Q: The target is a TonB C-terminal domain-containing protein from Mucilaginibacter.

Target sequence: MKKNNYCIKLIMMISFLALNNVPGWCIGYIKNGSQSNLQSDSDVTTGRIYRAIYNTYNNPYYWKKSLKPTFTTLKIDVSKKGSITDIRFSDSADSLFKAEFEQNIKKFRSIADQWVKSKSYKGISLLIPVYYETKYELKPTVGYDDVEFVLKFNKKAFTGNTVLLRPVTIRVLNNGNS

Starting minibinder: MRRLELEASAEPDPDSDDPIAYASLTDQETGEVVAVLKRIRVDGDDEEERRRRALRKIVMAVLEAFSRRRRRR

The two are predicted to dock like this:
Amino acid sequence: MKKNNYCIKLIMMISFLALNNVPGWCIGYIKNGSQSNLQSDSDVTTGRIYRAIYNTYNNPYYWKKSLKPTFTTLKIDVSKKGSITDIRFSDSADSLFKAEFEQNIKKFRSIADQWVKSKSYKGISLLIPVYYETKYELKPTVGYDDVEFVLKFNKKAFTGNTVLLRPVTIRVLNNGNS
Amino acid sequence: MRRLELEASAEPDPDSDDPIAYASLTDQETGEVVAVLKRIRVDGDDEEERRRRALRKIVMAVLEAFSRRRRRR
């Protein structure tokens, strides 16, 4: 049984991260270099959206403020003209989680505008599930009830024309003591 | 117009420390259902913690499965 983190654990995480297409903490993914150039501009803009969400919460500043695991859905509403009209989280996101996202909303909106244009989304809501946890989540924590509200907005199940996109998972390993 | 309803549960299994978990996502407009039922291996100090972690994992799994069906349309 290995006590130290070595290349073996890194290799196994490469397979997991590559399957989930999550850029951020891609320890092993970086080792494989520039395979990100596999698709059209629309695929690149999708990757930028996922990266922007991931990097918002893979952040020592946020980790220091919140140990609560969070499972929510980001909803991006797009008008019939192709303009983003609203960006918000479902009811399961707490105020700290939302406030962290708001600090980067202008940059996120710019990336999202390019994404919506590239994919030609119109008259639709884009739903991205987001799961966040830290290493302290291995201890008993509060937050069990948030799965009930993952797809609820203002206490109501989502209604509308939608695409439910692949979830983003953010697992933060804080090695401040190593 | 889609109306998405999520249901989920996770229960202890008398034959294993790993809970059995279930989740379904229903499009109420079309009647389309995606469901996942499986035994979930999770870490936890006690049964309730393992159940909570299994619940989150099964909900993530059903959301991912539903998203894959949309992308292939």
């Amino acid at each position: 049984m290995k006590k130290n983190n070595y290349c073996i654990k890194l290799i196994m995480m490469i397979s997991f991260l590559a399957l989930n297409n999550v850029p951020g903490w891609c320890i092993g993914y970086i080792k494989n270099g520039s395979q990100s150039n596999l698709q059209s501009d629309s695929d690149v803009t999708t990757g930028r959206i996922y990266r922007a969400i991931y990097n918002t919460y893979n952040n020592p500043y946020y980790w220091k403020k919140s140990l609560k695991p969070t499972f929510t859905t980001l909803k991006i509403d797009v008008s019939k003209k192709g303009s983003i009209t609203d960006i918000r989280f479902s009811d399961s996101a707490d105020s700290l989680f939302k406030a962290e996202f708001e600090q980067n909303i202008k940059k996120f909106r710019s990336i999202a505008d390019q994404w919506v244009k590239s994919k030609s989304y119109k008259g639709i809501s884009l739903l991205i599930p987001v799961y966040y946890e830290t290493k302290y989540e291995l201890k008993p924590t509060v937050g069990y009830d948030d799965v009930e509200f993952v797809l609820k907005f203002n206490k109501k199940a989502f209604t509308g024309n939608t695409v439910l996109l692949r979830p983003v998972t953010i697992r933060v390993l804080n090695n401040g003591n190593s | 117009m889609r109306r998405l309803e999520l249901e989920a549960s996770a229960e202890p299994d008398p034959d294993s420390d790993d809970p059995i978990a279930y989740a379904s996502l229903t499009d109420q407009e079309t009647g389309e259902v995606v469901a996942v039922l499986k035994r979930i291996r999770v870490d936890g100090d006690d049964e309730e913690e393992r159940r909570r972690r299994a619940l989150r994992k099964i909900v993530m799994a059903v959301l991912e499965a539903f998203s894959r069906r949309r992308r292939r349309r």

A: All structures and binding outcomes here are predictions, with no measured affinities behind them.

Q: The first step mutates the binder from R to N at position 52. What happens?

A: Predicted binding is much weaker, so the starting design remains the reference, the best design so far. R52, on the binder's helix, only grazes target P140 and Y144, yet with asparagine no reliable complex is modelled. The shorter side chain may lack reach, though such light contacts hardly explain the loss.

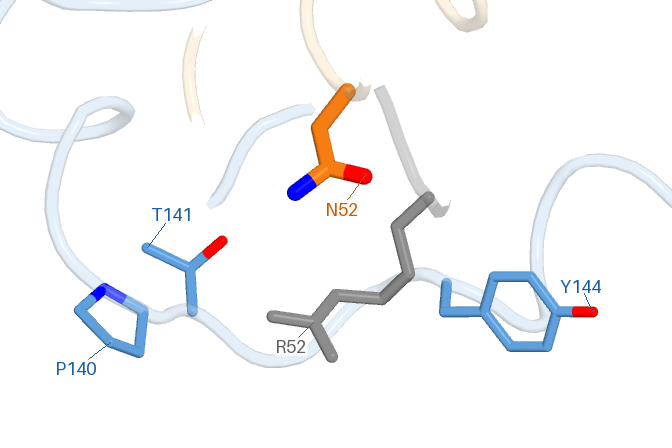
R to N at position 52, overlaid on the reference pose, with the old side chain gray, the new one orange, and target P140, T141 and Y144 blue. Each close-up shows one of several predicted models, with close polar atoms joined by dashes; the text follows the consensus of the predictions, so the two can differ.

Q: What about E to V at position 5 together with R to W at position 51?

A: The calculation strongly disfavors the pair. Binder E5, on the first strand, brushes target A157, while R51 on the helix has no lasting target contact. The variant cannot be placed with confidence. Both mutations trade charge for hydrophobic surface, and either could be responsible.

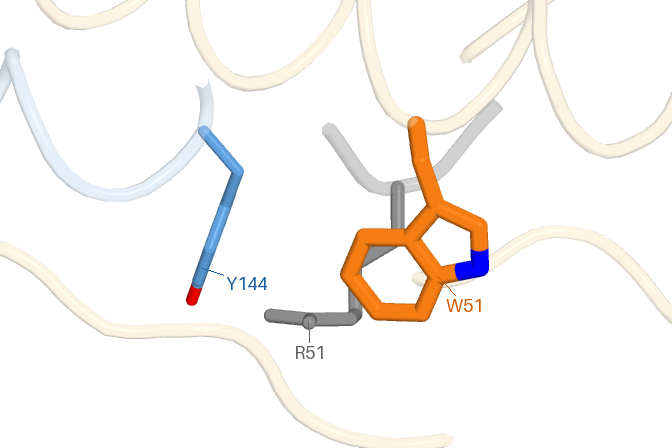
R to W at position 51, overlaid on the reference pose near target Y144.

Q: And M to L at position 60 with L to I at position 63?

A: These are expected to help, and both enter the reference. On the binder's helix, L60 rests against target F71, Y131 and P167, as methionine does. The pose shifts, and binder I63 keeps target F71 and P129 while exchanging L151 for L164 and P167. The new shapes may fit this hydrophobic patch better, but neither mutation can be credited alone.

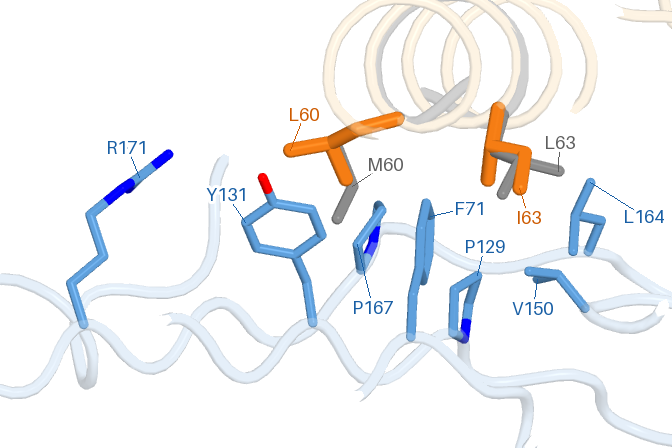
M to L at position 60 and L to I at position 63, with target F71, P129, Y131, L164 and P167.

Q: How does L to F at position 55 fare?

A: It is predicted to be very harmful, so leucine stays. L55 lies on the binder's helix against target V147, and phenylalanine leaves no dependable binding pose. Both are hydrophobic, which suggests that the larger, rigid ring is the difficulty.

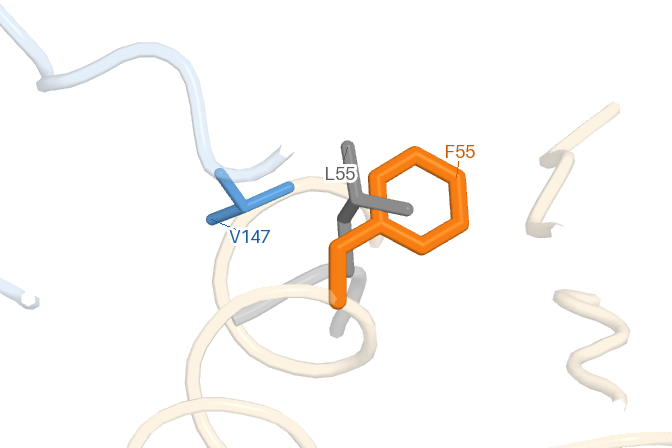
L to F at position 55, overlaid on the reference pose beside target V147.

Q: What does R to Y at position 2 do?

A: This variant is expected to be a far weaker binder. In the reference, R2 on the first strand hydrogen bonds backbone to backbone with target G160, and both touches target T162 and bonds to its backbone. Tyrosine gives no convincing complex, perhaps because a bulky ring interferes with the backbone pairing.

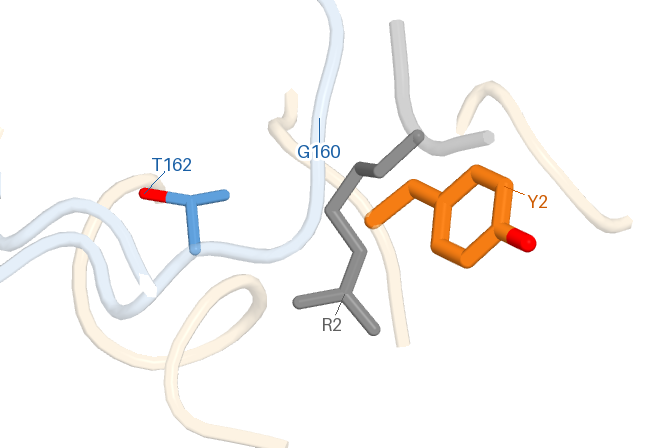
R to Y at position 2, overlaid on the reference pose with target G160 and T162.

Q: Next comes R to G at position 52 with E to N at position 64. What is the result?

A: Predicted binding is far weaker, and neither is kept. From the binder's helix, R52 now leans on target Y144 and E64 on target P167, whereas the variant has no trustworthy placement. Glycine and asparagine are both poor helix formers, so the helix may suffer along with the contacts. Their separate effects are unknown.

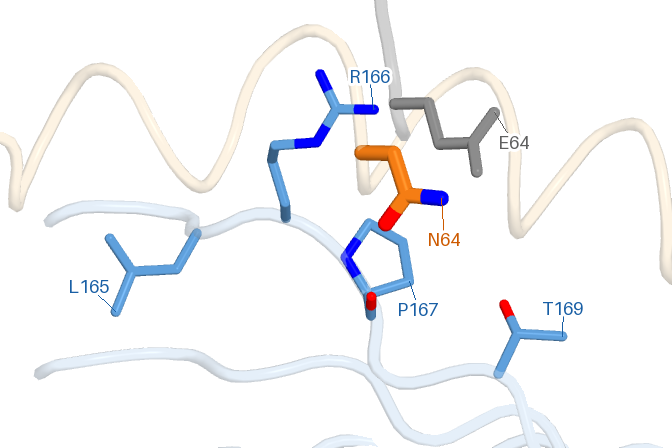
E to N at position 64, overlaid on the reference pose near target L165, R166, P167 and T169.

Q: What about R to Q at position 70?

A: The calculation favors it, and it is carried forward. Near the end of the binder's helix, R70 has no persistent partner, but Q70 lies against target L164 and hydrogen bonds to its backbone. As the pose shifts, binder R68 moves away from the like charge of target R166. These gains plausibly outweigh losing binder R2's bond to target T162 and binder S67's packing against target R166.

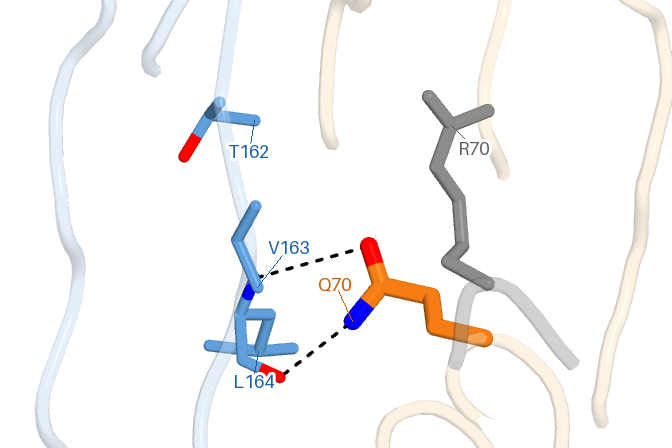
R to Q at position 70, with target T162, V163 and L164.

Q: And A to F at position 8?

A: It is expected to hurt badly, so alanine stays. Binder A8, on the first strand, makes no stable contact with the target, yet the variant cannot be positioned reliably. The contacts offer no explanation; a large ring might disturb the binder's own fold.

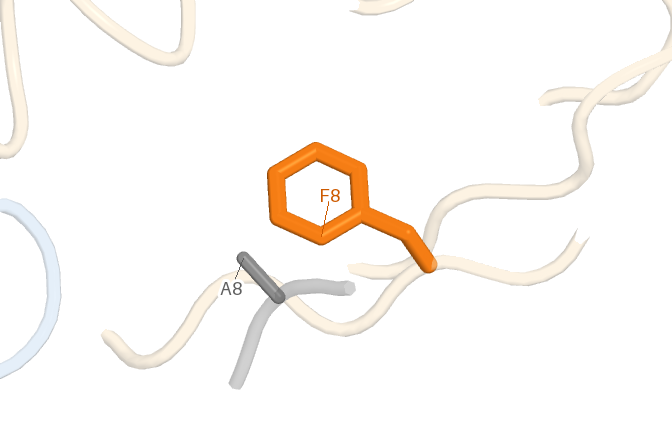
A to F at position 8, overlaid on the reference pose, with no target residue close enough to draw.

Q: What follows from I to R at position 63?

A: The mutation is strongly disfavored by the calculation. Binder I63 nestles among target F71, P129 and L164, and with arginine no credible pose emerges. Burying a charge among nonpolar side chains is probably too costly.

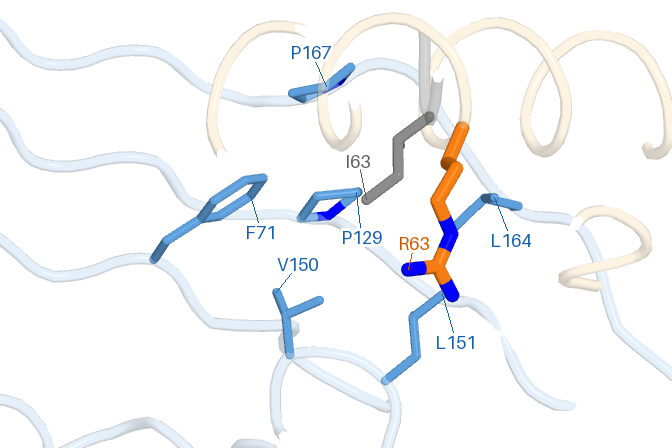
I to R at position 63, overlaid on the reference pose among target F71, P129, L151 and L164.

Q: How about L to I at position 25 plus E to V at position 49?

A: Together they are predicted to be very harmful, and the reference stands. Binder L25, on the second strand, meets target L151, while E49 on the helix meets target L138. The variant's placement is uncertain. Branching near the backbone could alter the strand's packing or strain the helix, but this step cannot separate those possibilities.

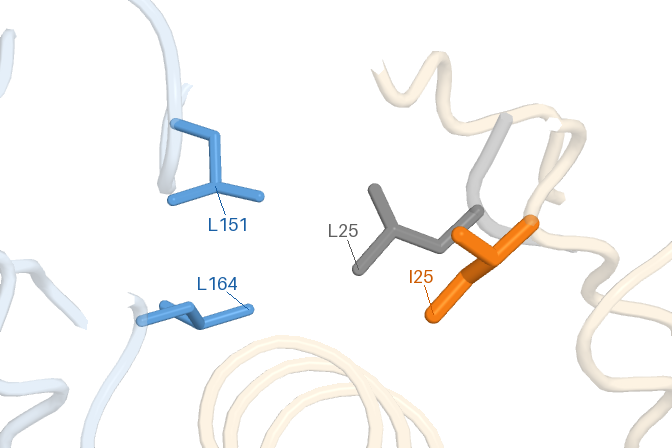
L to I at position 25, overlaid on the reference pose with target L151 and L164.

Q: What happens with R to S at position 2?

A: Predicted binding is stronger, making this the new reference. Serine keeps the backbone hydrogen bond to target G160 and gives up arginine's contact with target T162. In the shifted pose, binder L4 settles against target F158, while binder Q70 loses its packing against target L164. Given the tyrosine result, this position seems to work through its backbone, with a small side chain letting the strand sit better.

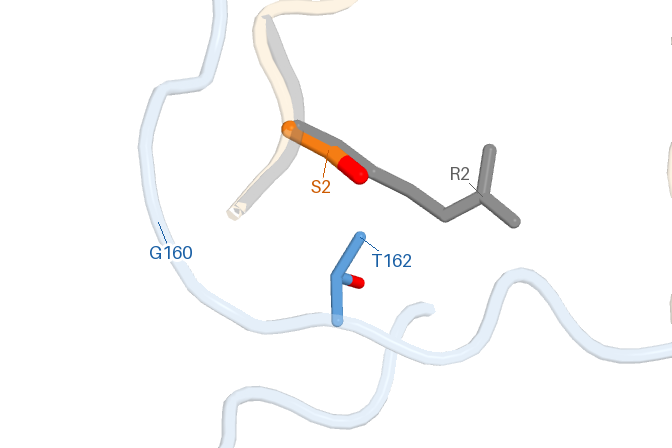
R to S at position 2, with the old binder overlaid on the new pose beside target G160 and T162.

Q: And D to V at position 15?

A: It is predicted to be harmless but no real gain, so it is not kept. Neither residue in this binder loop holds on to the target, which may explain the indifference. The pose moves, bringing binder E49 near target E137 and taking binder R71 away from target R166, an exchange of like-charge pairings.

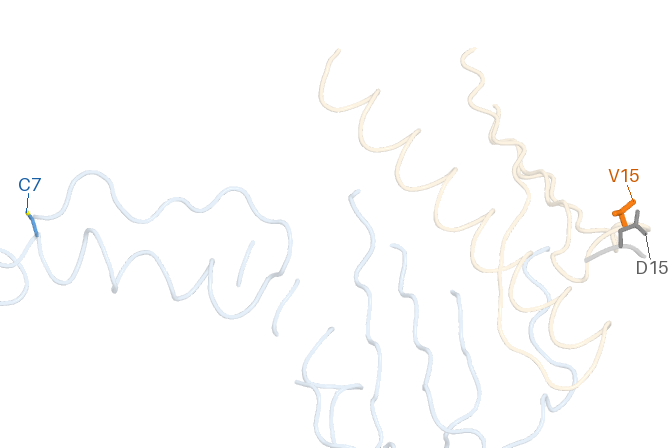
D to V at position 15, with target C7.

Q: What does L to Q at position 37 bring?

A: Predicted binding is about the same, and the reference keeps leucine. This position on the binder's third strand has no consistent target contact with either side chain. A shift in pose brings binder R56 against target V147, without evident benefit.

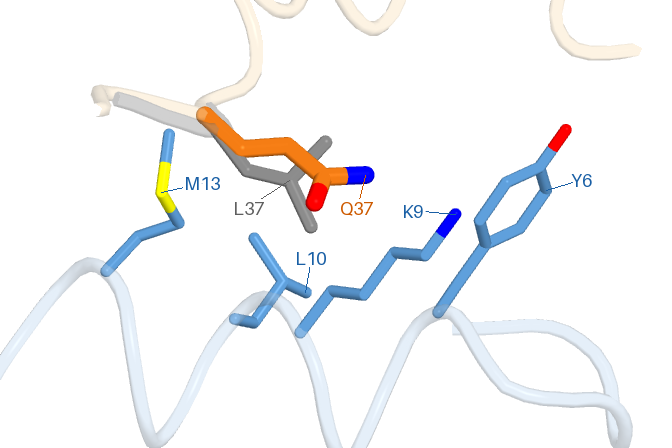
L to Q at position 37, with the old binder overlaid on the new pose near target Y6, K9, L10 and M13.

Q: How does I to Y at position 63 turn out?

A: The variant is expected to be a much weaker binder. Tyrosine retains target F71, P129 and L164 and also reaches V150 and L151. However, the pose changes: binder L4 loses its backbone bond and packing with target F158, and binder L25 parts from target L151. The ring seems to gain local contact at the expense of the binder's strands.

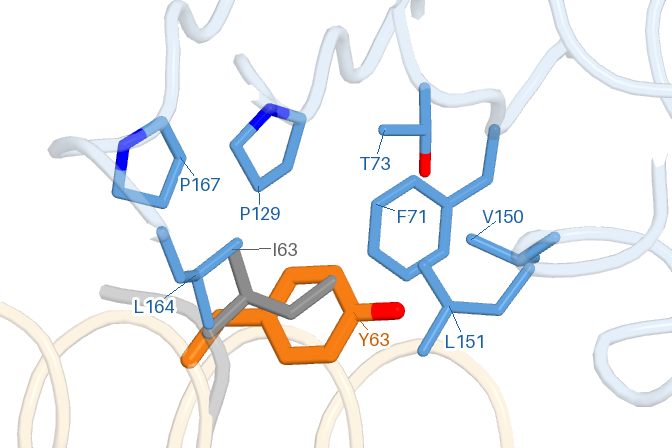
I to Y at position 63, among target F71, P129, V150, L151 and L164.

Q: What about T to Q at position 30 with L to Q at position 60?

A: The calculation heavily disfavors this combination. Binder T30 is in a loop with no regular target partner, whereas L60 covers target F71, Y131 and P167. No well-defined complex results. A polar amide on that hydrophobic patch is the likelier cause, although the step does not isolate it.

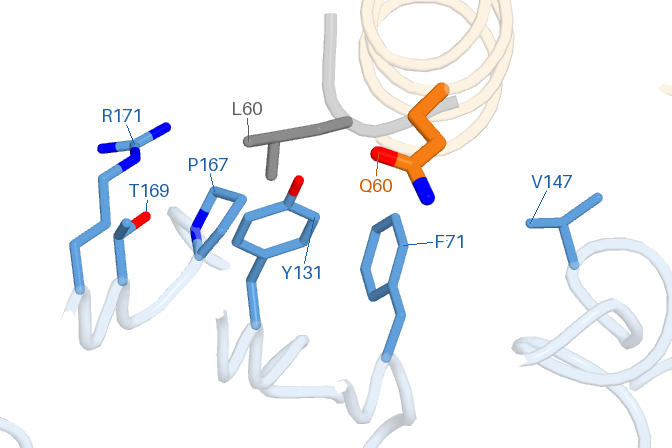
L to Q at position 60, overlaid on the reference pose with target F71, Y131 and P167.

Q: And E to S at position 5?

A: That is expected to hurt greatly. Glutamate's faint contact with target A157 disappears and the binder shifts. Binder M1 leaves target G160, and the backbone bonds from binder S2 and L4 to target G160 and F158 break. New contacts, binder L4 with target T162 and binder R56 with target V147, apparently cannot replace that pairing.

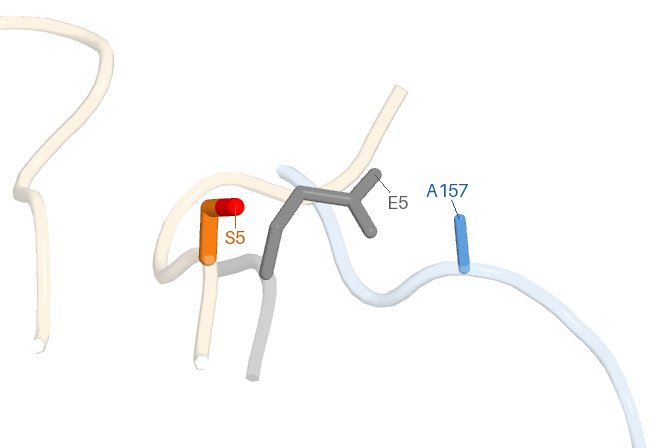
E to S at position 5, with target A157.

Q: What about E to L at position 5?

A: Predicted binding is much weaker here too, so glutamate remains. Leucine makes no sustained target contact, and in the altered pose binder S67 loses its hydrogen bond to the backbone of target R166. Every replacement tried here removes a negative charge, so that charge may matter, but glutamate's slight touch on target A157 does not show why.

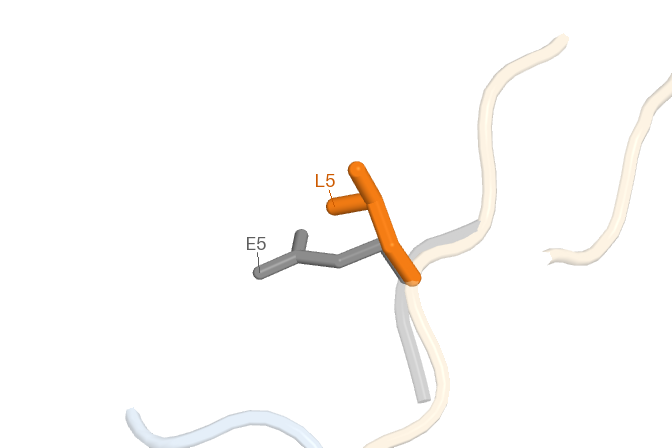
E to L at position 5, with the old binder overlaid on the new pose and no target residue close enough to draw.

Q: What comes of K to R at position 57?

A: It is predicted to be helpful and joins the reference. On the binder's helix, lysine only skims target Y131 and E133, while arginine hydrogen bonds to Y131 and forms a salt bridge with E133. Its broad guanidinium group probably suits both partners well enough to offset the nearby positive charge of target R171. The pose also adjusts, placing binder R52 against target P140 and binder E49 near the like charge of target E137.

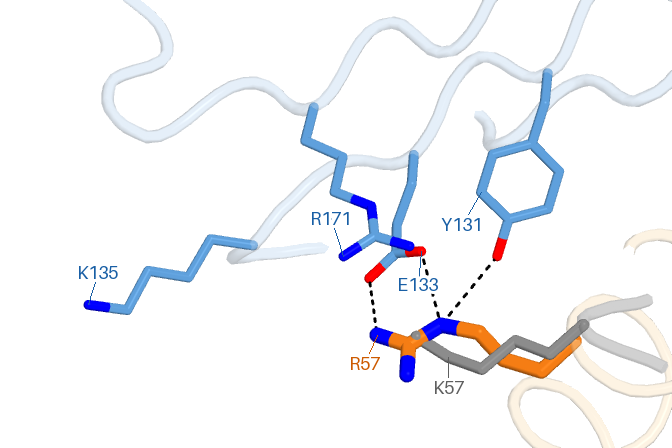
K to R at position 57, with target Y131, E133, K135 and R171.

Q: Which design is best overall?

A: The current reference, which is expected to be a far stronger binder than the start and has a confidently modelled interface. It carries R to S at position 2, K to R at position 57, M to L at position 60, L to I at position 63 and R to Q at position 70.

Final sequence: MSRLELEASAEPDPDSDDPIAYASLTDQETGEVVAVLKRIRVDGDDEEERRRRALRRIVLAVIEAFSRRQRRR

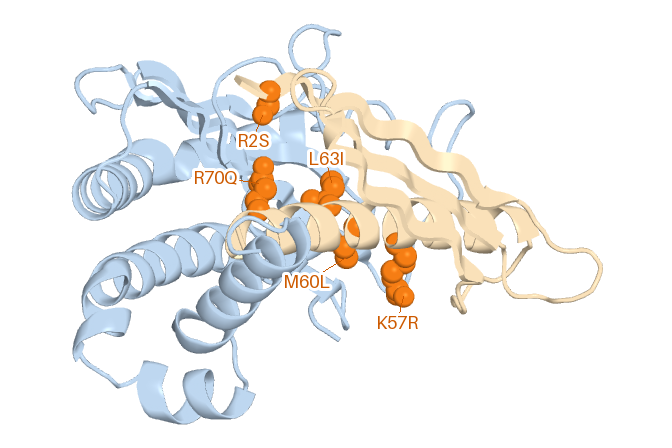
The final complex, with the target pale blue, the binder pale orange and the side chains that differ from the start as orange spheres.

Q: What does this target want from a binder?

A: The predictions favor a helix with medium-sized aliphatic side chains, binder L55, V59, L60 and I63, against the patch formed by target F71, P129, Y131, V147, L164 and P167. Beside it, binder arginines at 53, 56 and 57 pair with the acidic target residues E133 and E137, while neutral, polar S67 and Q70 bond to the target backbone around L164. The binder's first strand pairs with target F158 and G160, and does best with a small residue at position 2.

The predictions argue against aromatic rings at binder positions 2, 8, 55 and 63, a buried charge at 63, and replacing E5 or R52, however modest their contacts look. Keeping position 60 nonpolar and leucine at 25 also appears prudent, though that evidence comes only from paired mutations.